Side-chain recognition between an antibody Fv and a CsbD-like protein

The target is a CsbD-like domain-containing protein from Streptococcaceae, or possibly one domain of it. Its site is largely helical, with hydrophobic side chains set among polar and charged ones.

Target sequence: MSEEKFNAKRDQVSGKIKETVGHLTDDKSLEAEGKAEHAKGKIAEVIDEAKDSIKGFVDHLSGKDKKE

Starting Fv: VH: QITLKESGPTLVKPTQTLTLTCTVSGFSLTSYFVNWIRQPPGKALEWLGVISTTGKTLYNAAFMSRLTITKDNSKNQVVLTMNNMDPVDTATYYCARPIEIELFGLLLYWGQGTLVTVSS VL: DIQMTQSPSSLSASVGDRVTITCKASQDIIYNLAWYQQKPGKAPKLLIYDASIRATGVPDRFSGSGYGTDFTFTISSLQPEDIATYFCQQRTDTNPTFGQGTKLEIK

Predicted structure:
């Protein structure tokens, strides 16, 4: 697991826990913080997946597929 | 000293409703969540649900249709009610409190547990 | 729900032995894993949290490691008082789930 994937997943897990605890305790600030952290983690995961797709495409172009 | 103790019937007939009381000491129910967990003989622990400092609840989806957790802050009591008991619900039932109020929910303090047998 | 699978389900070892128990999660839980000890007839006792951090008062012969899906619990030198069932618990969401336990006996 890459550091970026690790951090993205950590933020999703931590964010979901904070959101739930904030809801259960009527702490709107904690609930909002949790939602933001979860969203941050989801966004980071999407960006990391896009980087993997771009890298694979670049590797393809960089000489592994010269035959027509 | 922080303690939790489960009390209630040890034998319940199928279809009956189980009511267990967790009596706590050494901390306030307005300051900490209380969880209910059970352990069928020889099987894994199963988390049942939690009641928060404000009295809101969250239940394991597998049990939520027949599970109710309530509390009385002034009596230091948390009450588990489980409807329509079946022999597969035979288990030791525990109440437990986390280390921290809510963030990581680590269960440091456990009651001694009470075995509830469901049979005809 | 995240399934936690422990291995082995039971084992027997001698005093002084190094004991290793594993726990596998069905999904990536990062390091959100705890280990508990449950002695016969007693409530569980928290030993390790966040995969590797010993709870207060837990002897340093108990340790944990791992992240992602594969976790290891180790007793570096087994003592007679360590007879118990050991189990893991994940907390990556609001539905914690537990391993089925590993029953440890002394030869």
């Amino acid at each position: 697991m890459s550091e970026e994937k690790f951090n993205a997943k950590r933020d999703q897990v931590s964010g979901k826990i904070k959101e739930t605890v904030g809801h259960l305790t009527d702490d709107k600030s904690l609930e909002a913080e949790g939602k933001a952290e979860h969203a941050k983690g989801k966004i980071a995961e999407v960006i990391d997946e896009a980087k993997d797709s771009i890298k694979g495409f670049v590797d393809h172009l960089s000489g592994k597929d010269k035959k027509e | 000293q922080i303690t939790l103790k489960e009390s209630g019937p040890t034998l319940v007939k199928p279809t009956q409703t189980l009511t267990l009381t967790c009596t706590v000491s050494g901390f306030s129910l307005t300051s900490y969540f209380v969880n209910w967990i059970r352990q069928p003989p020889g099987k894994a622990l199963e988390w049942l649900g939690v009641i928060s400092t404000t009295g809101k609840t969250l239940y394991n989806a597998a049990f939520m249709s027949r599970l109710t957790i309530t509390k009385d802050n002034s009596k230091n009591q948390v009450v588990l009610t489980m409807n329509n008991m079946d022999p597969v619900d035979t288990a030791t039932y525990y109440c437990a409190r986390p280390i921290e109020i809510e963030l990581f929910g680590l269960l440091l303090y456990w009651g001694q547990g009470t075995l509830v047998t469901v049979s005809s | 729900d995240i399934q936690m699978t422990q291995s082995p389900s039971s084992l027997s070892a001698s005093v002084g032995d190094r004991v290793t128990i594993t726990c596998k999660a069905s999904q990536d839980i990062i390091y959100n894993l705890a280990w508990y000890q449950q002695k016969p007839g007693k409530a569980p006792k928290l030993l390790i949290y966040d995969a590797s951090i010993r709870a207060t008062g837990v002897p340093d012969r108990f340790s944990g490691s791992g992240y992602g899906t594969d976790f290891t619990f180790t007793i570096s030198s087994l003592q007679p008082e360590d007879i118990a069932t050991y189990f893991c618990q994940q907390r990556t969401d609001t539905n914690p789930t537990f391993g089925q336990g590993t029953k440890l006996e002394i030869k």

The prefixes H: and L: mark the binder's heavy and light chains, target residues carry no prefix, and numbering is sequential along each chain. All structures and binding effects described here come from computation, not from experiment.

At the start, CDR-H1 and CDR-H2 gather around Leu24 and Thr25, while the light chain covers the stretch from Met1 to Thr20. Each mutant is made from, and compared with, the working design, the best one so far.

(1) L:Thr92→Ala changes a CDR-L3 residue that rests against Val13. The binder with this mutation is a stronger predicted hit than the starting Fv and becomes the working design. Alanine keeps the Val13 contact, which suggests that a methyl group suffices here and that threonine's hydroxyl and branching are a burden.

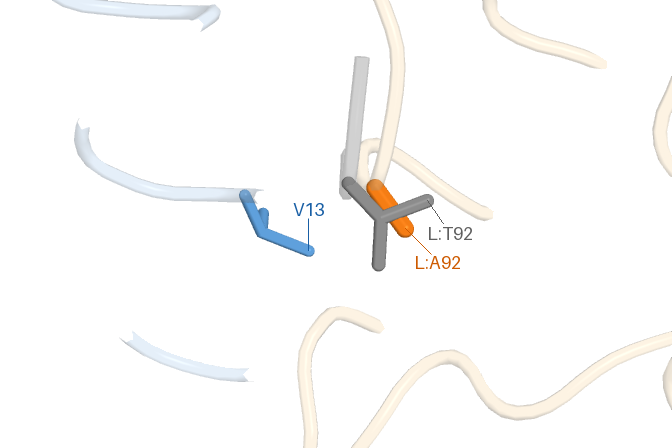
L:Thr92→Ala beside Val13, with the old side chain in gray, the new one in orange and the target residue in blue. Throughout, dashed lines are the polar contacts of just the one model drawn; the description keeps to bonds found in a majority of the models.

(2) H:Glu102→Leu replaces a CDR-H3 glutamate that touches Thr25. The binder carrying it matches the working design in predicted binding and is not kept. Leucine lies against Val21 instead, while H:Phe104 loses Thr20, so one contact may simply offset the other.

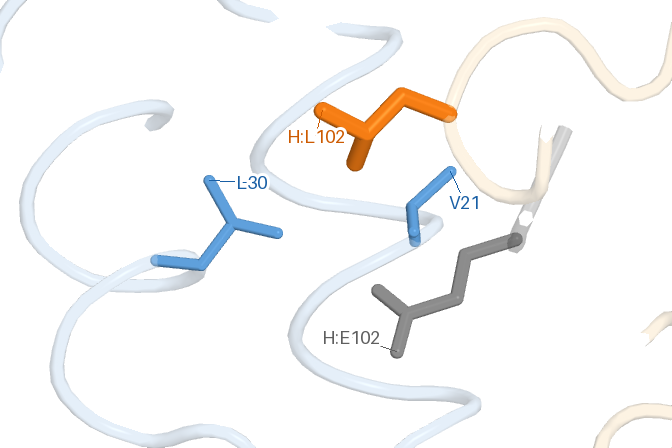
H:Glu102→Leu with Val21 and Leu30, the old binder superposed on the new pose.

(3) L:Ala92→Lys puts a long, charged side chain where alanine meets Val13. With this mutation, predicted binding goes down sharply. No reliable bound arrangement emerges, so there are no contacts to inspect, but lysine plausibly fits poorly against the small hydrophobic valine.

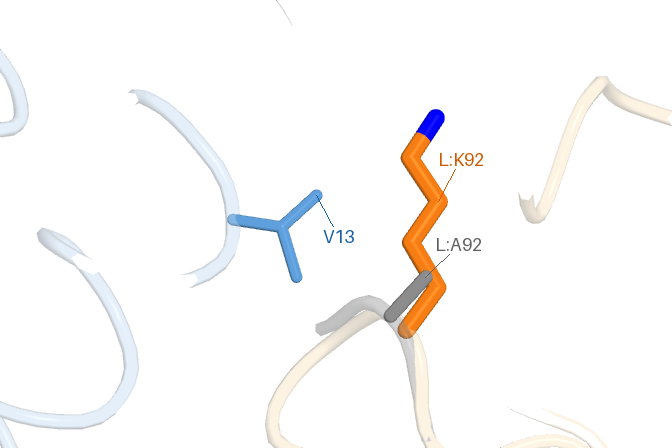
L:Ala92→Lys next to Val13.

(4) H:Thr53→His alters a CDR-H2 residue that only grazes Thr25. This mutant is expected to bind worse. Histidine settles against Thr25, H:Thr54 gains a hydrogen bond to Asp26, and H:Phe104 reaches Leu24. However, H:Lys56 loses its hydrogen bond to the His23 backbone, and L:Tyr31 leaves Phe6. Accommodating the ring may shift the Fv unfavorably.

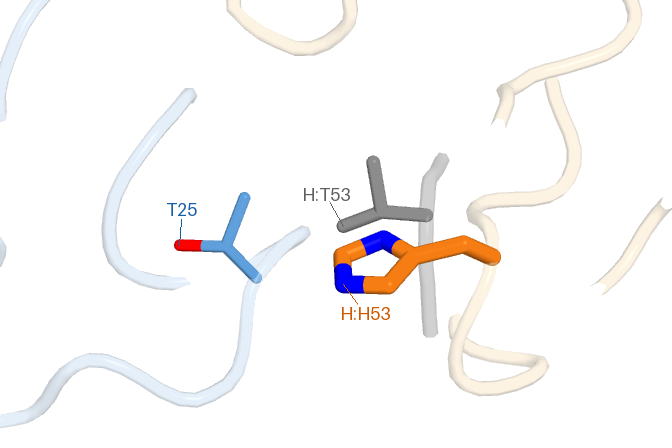
H:Thr53→His alongside Thr25.

(5) H:Thr57→Arg/H:Leu58→Ile changes two CDR-H2 neighbors, the first brushing Leu24 and the second packed against it. In the model, the mutant engages the target less strongly than the working design does. Both new residues meet Leu24 much as before. H:Phe104 loses Thr20, but that also happens without penalty in mutant 2, so the contacts neither explain the decline nor single out a mutation.

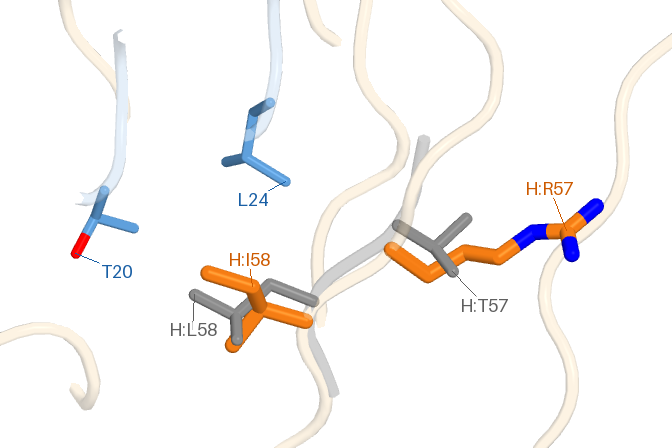
H:Thr57→Arg/H:Leu58→Ile with Thr20 and Leu24.

(6) L:Ile30→Trp enlarges a CDR-L1 residue nestled among Phe6, Lys9 and Arg10. Set against the working design, the mutant is predicted to bind far more weakly. Its placement on the target is uncertain, and the likely cause is an indole too large for the space between these side chains.

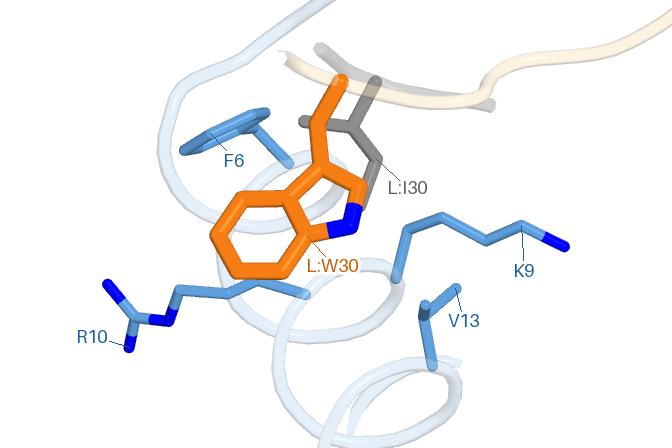
L:Ile30→Trp among Phe6, Lys9, Arg10 and Val13.

(7) H:Phe33→Trp widens the CDR-H1 ring that lies on Leu24 and Thr25. The resulting binder is a much weaker predicted hit. Modelling yields no trustworthy complex, which suggests that being aromatic is not enough here and that ring size matters.

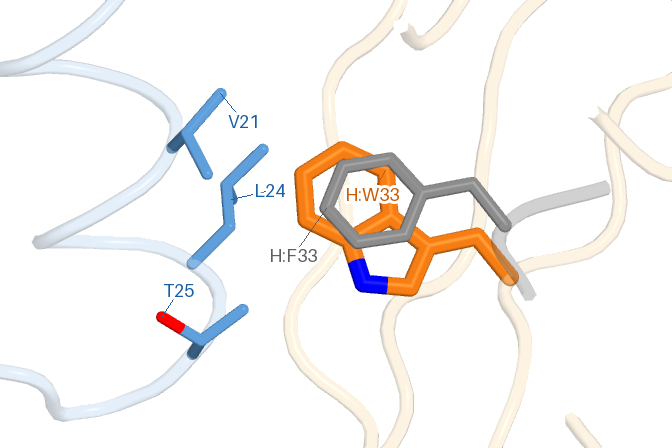
H:Phe33→Trp with Val21, Leu24 and Thr25.

(8) H:Lys56→Ile/L:Asp28→Glu alters both ends of the interface. The CDR-H2 lysine hydrogen-bonds to the His23 backbone, touches Leu24 and forms a salt bridge with Asp26, while the CDR-L1 aspartate lies against Lys9. The binder carrying both mutations underperforms the working design in computed binding. Isoleucine contacts the same residues without the polar bonds, and glutamate stays on Lys9. H:Phe104 gains Leu24 and L:Tyr31 loses Phe6, as in mutant 4. A similar shift may be responsible, though neither mutation is isolated.

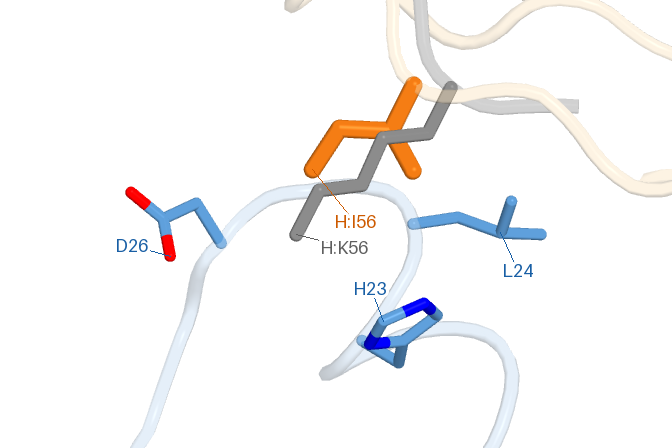
H:Lys56→Ile beside His23, Leu24 and Asp26.

(9) H:Glu100→Ser/L:Ile30→Val shortens a CDR-H3 residue with no lasting target contact and the isoleucine that meets Phe6, Lys9 and Arg10. With these mutations, predicted binding goes up, and both pass into the working design. Serine also makes no persistent contact, and valine keeps isoleucine's partners, so the contacts leave the gain unexplained. Either mutation, or both, could be responsible.

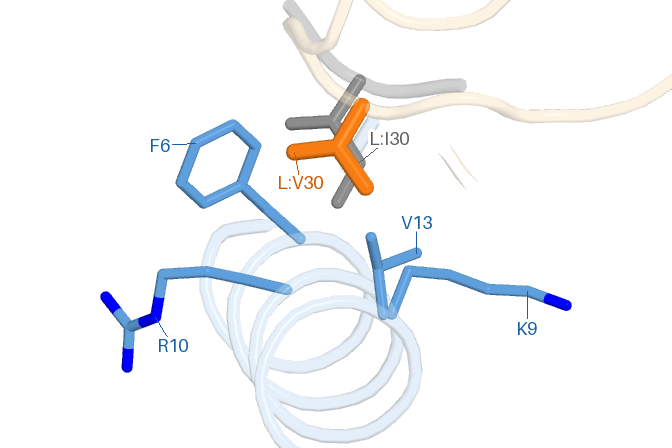
L:Ile30→Val among Phe6, Lys9, Arg10 and Val13.

(10) H:Phe104→Tyr adds a hydroxyl to the CDR-H3 ring covering Ile17, Thr20 and Val21. The mutant is expected to bind about equally well, and phenylalanine stays. Tyrosine keeps Thr20 and Val21 but not Ile17, and H:Leu58 slips off Leu24. The retained ring packing appears to be sufficient.

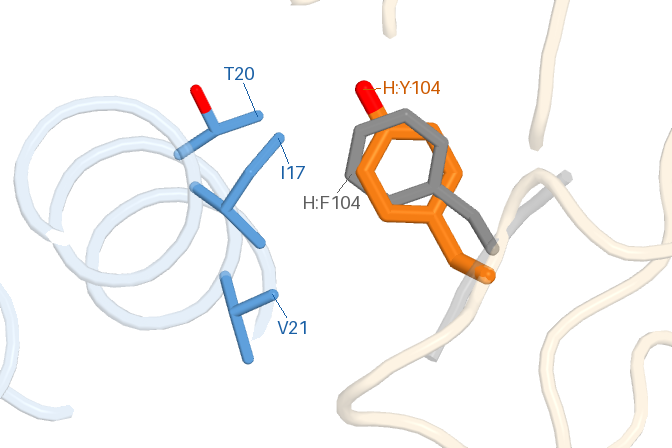
H:Phe104→Tyr with Ile17, Thr20 and Val21.

(11) H:Lys56→Ala truncates the lysine that links to the His23 backbone, touches Leu24 and pairs with Asp26. The modelled mutant engages the target about as strongly as the working design, which is retained. Alanine keeps only the Leu24 contact. The lysine's polar bonds therefore seem to add little, as is common where water competes for the same groups.

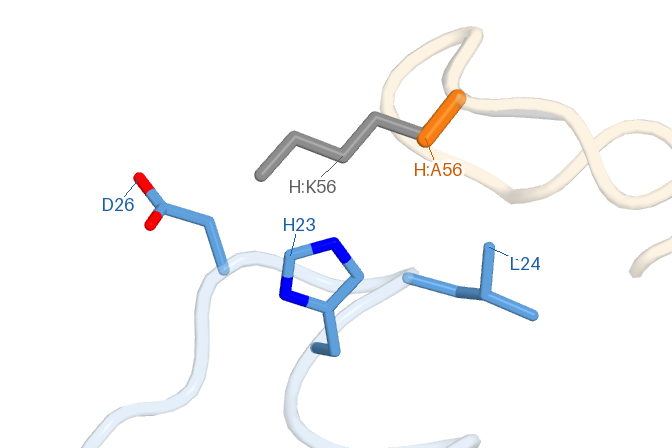
H:Lys56→Ala with His23, Leu24 and Asp26.

(12) L:Asp93→Glu lengthens a CDR-L3 residue at the fringe of Ile17. Mutant and working design are predicted to bind about the same, so aspartate remains. Glutamate finds no stable partner on the target, and H:Leu58 again loses Leu24. Position L:93 appears peripheral.

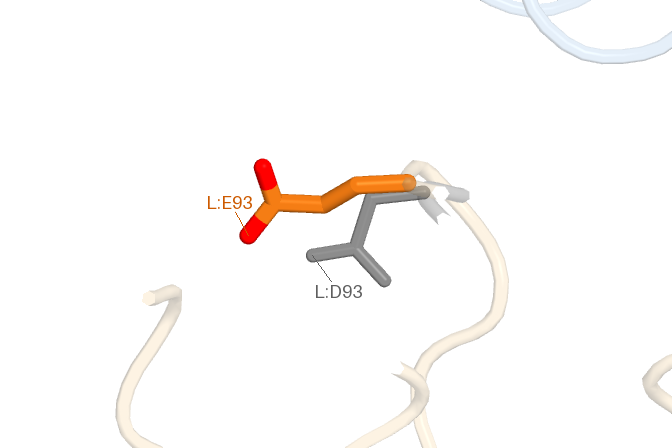
L:Asp93→Glu, with no target residue near enough to be drawn.

(13) H:Ser52→Tyr replaces a small CDR-H2 residue that sits against Leu24 and hydrogen-bonds to its backbone. This binder is a far weaker predicted hit than the working design. It cannot be placed on the target with confidence. Serine's bond requires a close approach, which a bulky ring probably prevents.

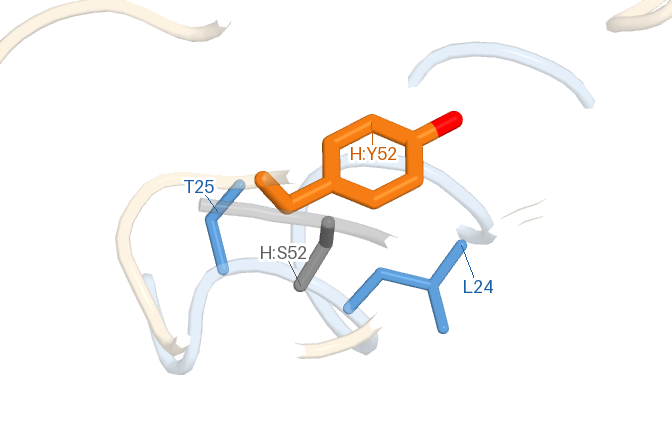
H:Ser52→Tyr next to Leu24 and Thr25.

(14) H:Glu102→Tyr/L:Ala92→Arg replaces the glutamate, which now just skims Val21, and the alanine on Val13. The binder carrying this pair falls short of the working design in predicted binding. Tyrosine lies against Val21 and Leu30, whereas arginine only brushes Gln12 and Val13. L:Asp28 trades its packing against Lys9 for a salt bridge, and L:Val30 loses Arg10. Mutant 3 makes arginine the likelier cause, although the two effects are not separated.

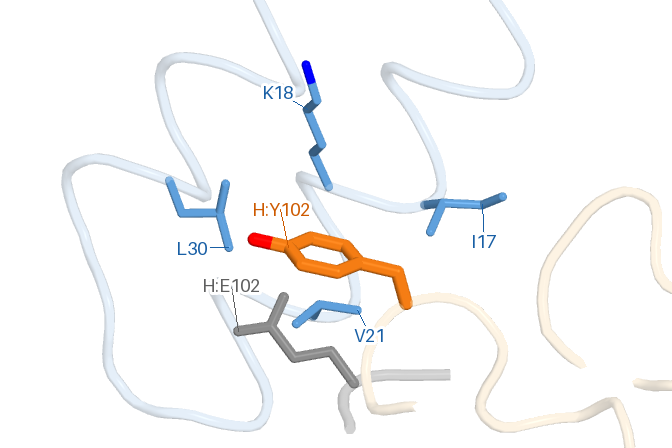
H:Glu102→Tyr with Ile17, Lys18, Val21 and Leu30, the old binder superposed on the new pose.

(15) H:Thr54→Phe replaces a CDR-H2 threonine that hydrogen-bonds to the Leu24 backbone and leans on Thr25. When this mutation is made, computed binding goes down. Phenylalanine still touches Thr25 but has no hydroxyl, and the missing hydrogen bond is the probable cost.

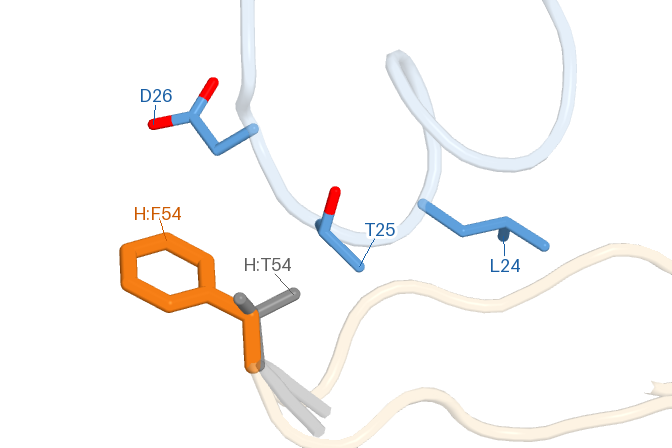
H:Thr54→Phe beside Leu24, Thr25 and Asp26.

(16) L:Arg91→Tyr changes a CDR-L3 residue in marginal contact with Ile17. The mutant is expected to bind better and becomes the working design. Tyrosine's contact with Ile17 is also marginal, but L:Val30 now reaches Val13. The benefit may be indirect, with a neutral ring seating the light-chain loops better near this hydrophobic surface.

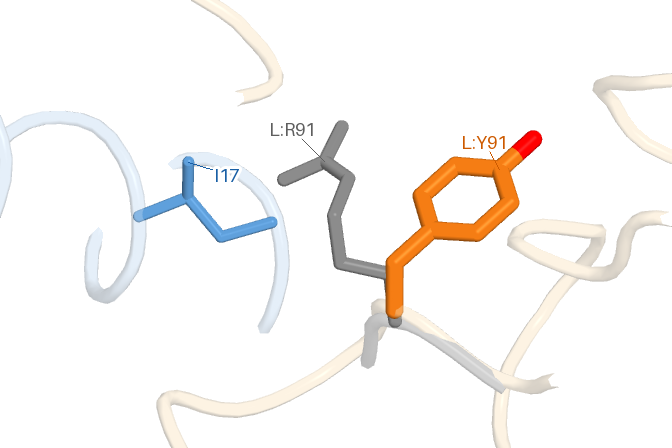
L:Arg91→Tyr near Ile17.

(17) L:Ala92→Leu adds hydrophobic bulk where alanine meets Val13. In the model, this mutant engages the target far less strongly than the working design. Despite its size, leucine hardly reaches Val13. H:Leu58 loses Leu24, L:Val30 loses Arg10 and L:Thr94 loses Lys16, although the heavy chain gains other contacts with Leu24 and Asp26. Bulk, even without charge, seems to unseat the Fv.

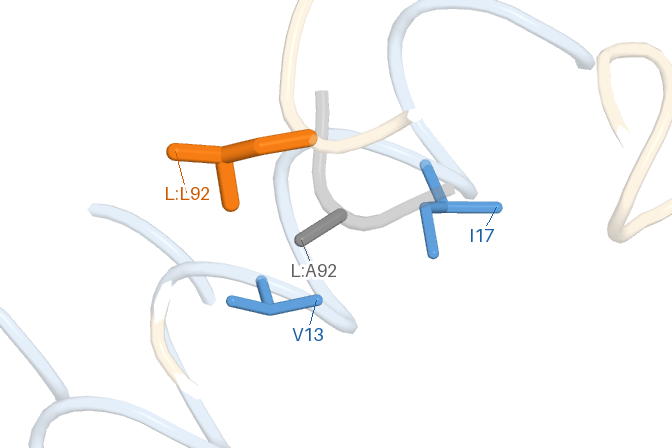
L:Ala92→Leu with Val13 and Ile17.

(18) H:Thr54→Asn/L:Asn32→Leu replaces the threonine bonded to the Leu24 backbone and a CDR-L1 asparagine that grazes Val13 and Ile17. Compared with the working design, the mutant is predicted to bind more weakly. The new asparagine hydrogen-bonds to Asp26 and the Thr25 backbone instead, and leucine remains at the margin. L:Ala92 loses Val13 and L:Thr94 loses Lys16. The missing Leu24 bond echoes mutant 15, but either mutation may contribute.

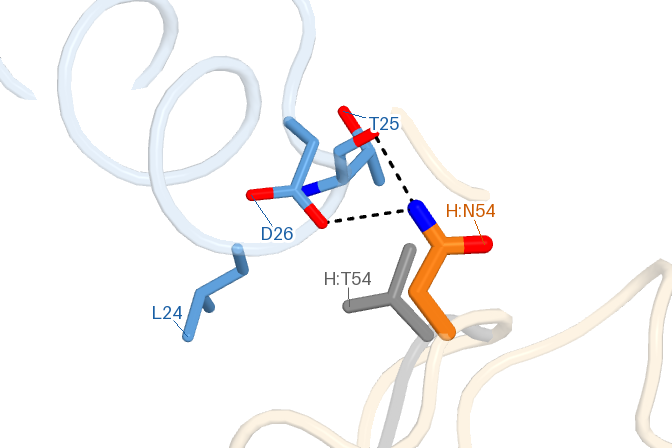
H:Thr54→Asn beside Leu24, Thr25 and Asp26.

The best design overall is mutant 16, which carries H:Glu100→Ser/L:Ile30→Val/L:Arg91→Tyr/L:Thr92→Ala. It is predicted to bind far better than the starting Fv, and its interface is modelled with moderate confidence.

Final Fv: VH: QITLKESGPTLVKPTQTLTLTCTVSGFSLTSYFVNWIRQPPGKALEWLGVISTTGKTLYNAAFMSRLTITKDNSKNQVVLTMNNMDPVDTATYYCARPISIELFGLLLYWGQGTLVTVSS VL: DIQMTQSPSSLSASVGDRVTITCKASQDIVYNLAWYQQKPGKAPKLLIYDASIRATGVPDRFSGSGYGTDFTFTISSLQPEDIATYFCQQYADTNPTFGQGTKLEIK

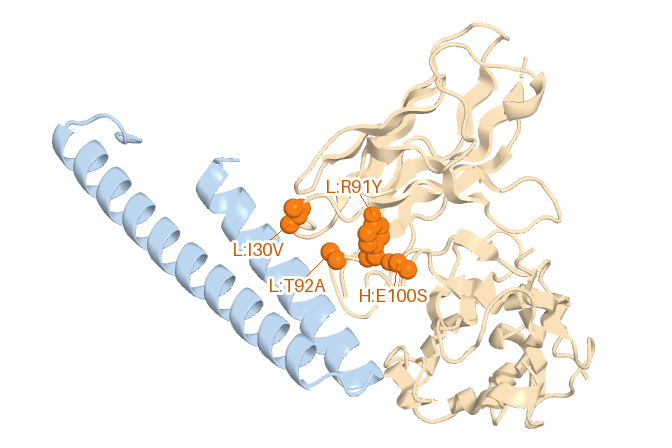
The whole final complex, with the target in pale blue, the binder in pale orange and the side chains that differ from the start as orange spheres.

The predictions favor a binder that approaches this helical surface closely, with compact side chains at the tight spots. Around Leu24 and Thr25, they favor phenylalanine at H:33 and the small hydroxyl residues H:Ser52 and H:Thr54, both bonded to the Leu24 backbone. Over Thr20 and Val21, either phenylalanine or tyrosine serves at H:104. From Phe6 to Ile17, they favor a modest aliphatic residue at L:30, alanine at L:92 and tyrosine over arginine at L:91.

The charges at H:56 and H:102 appear dispensable, and L:93 accepts either acidic residue. The changes to avoid, by these predictions, are tryptophan at H:33 or L:30, rings at H:52, H:53 or H:54, and long side chains at L:92, whether charged or hydrophobic.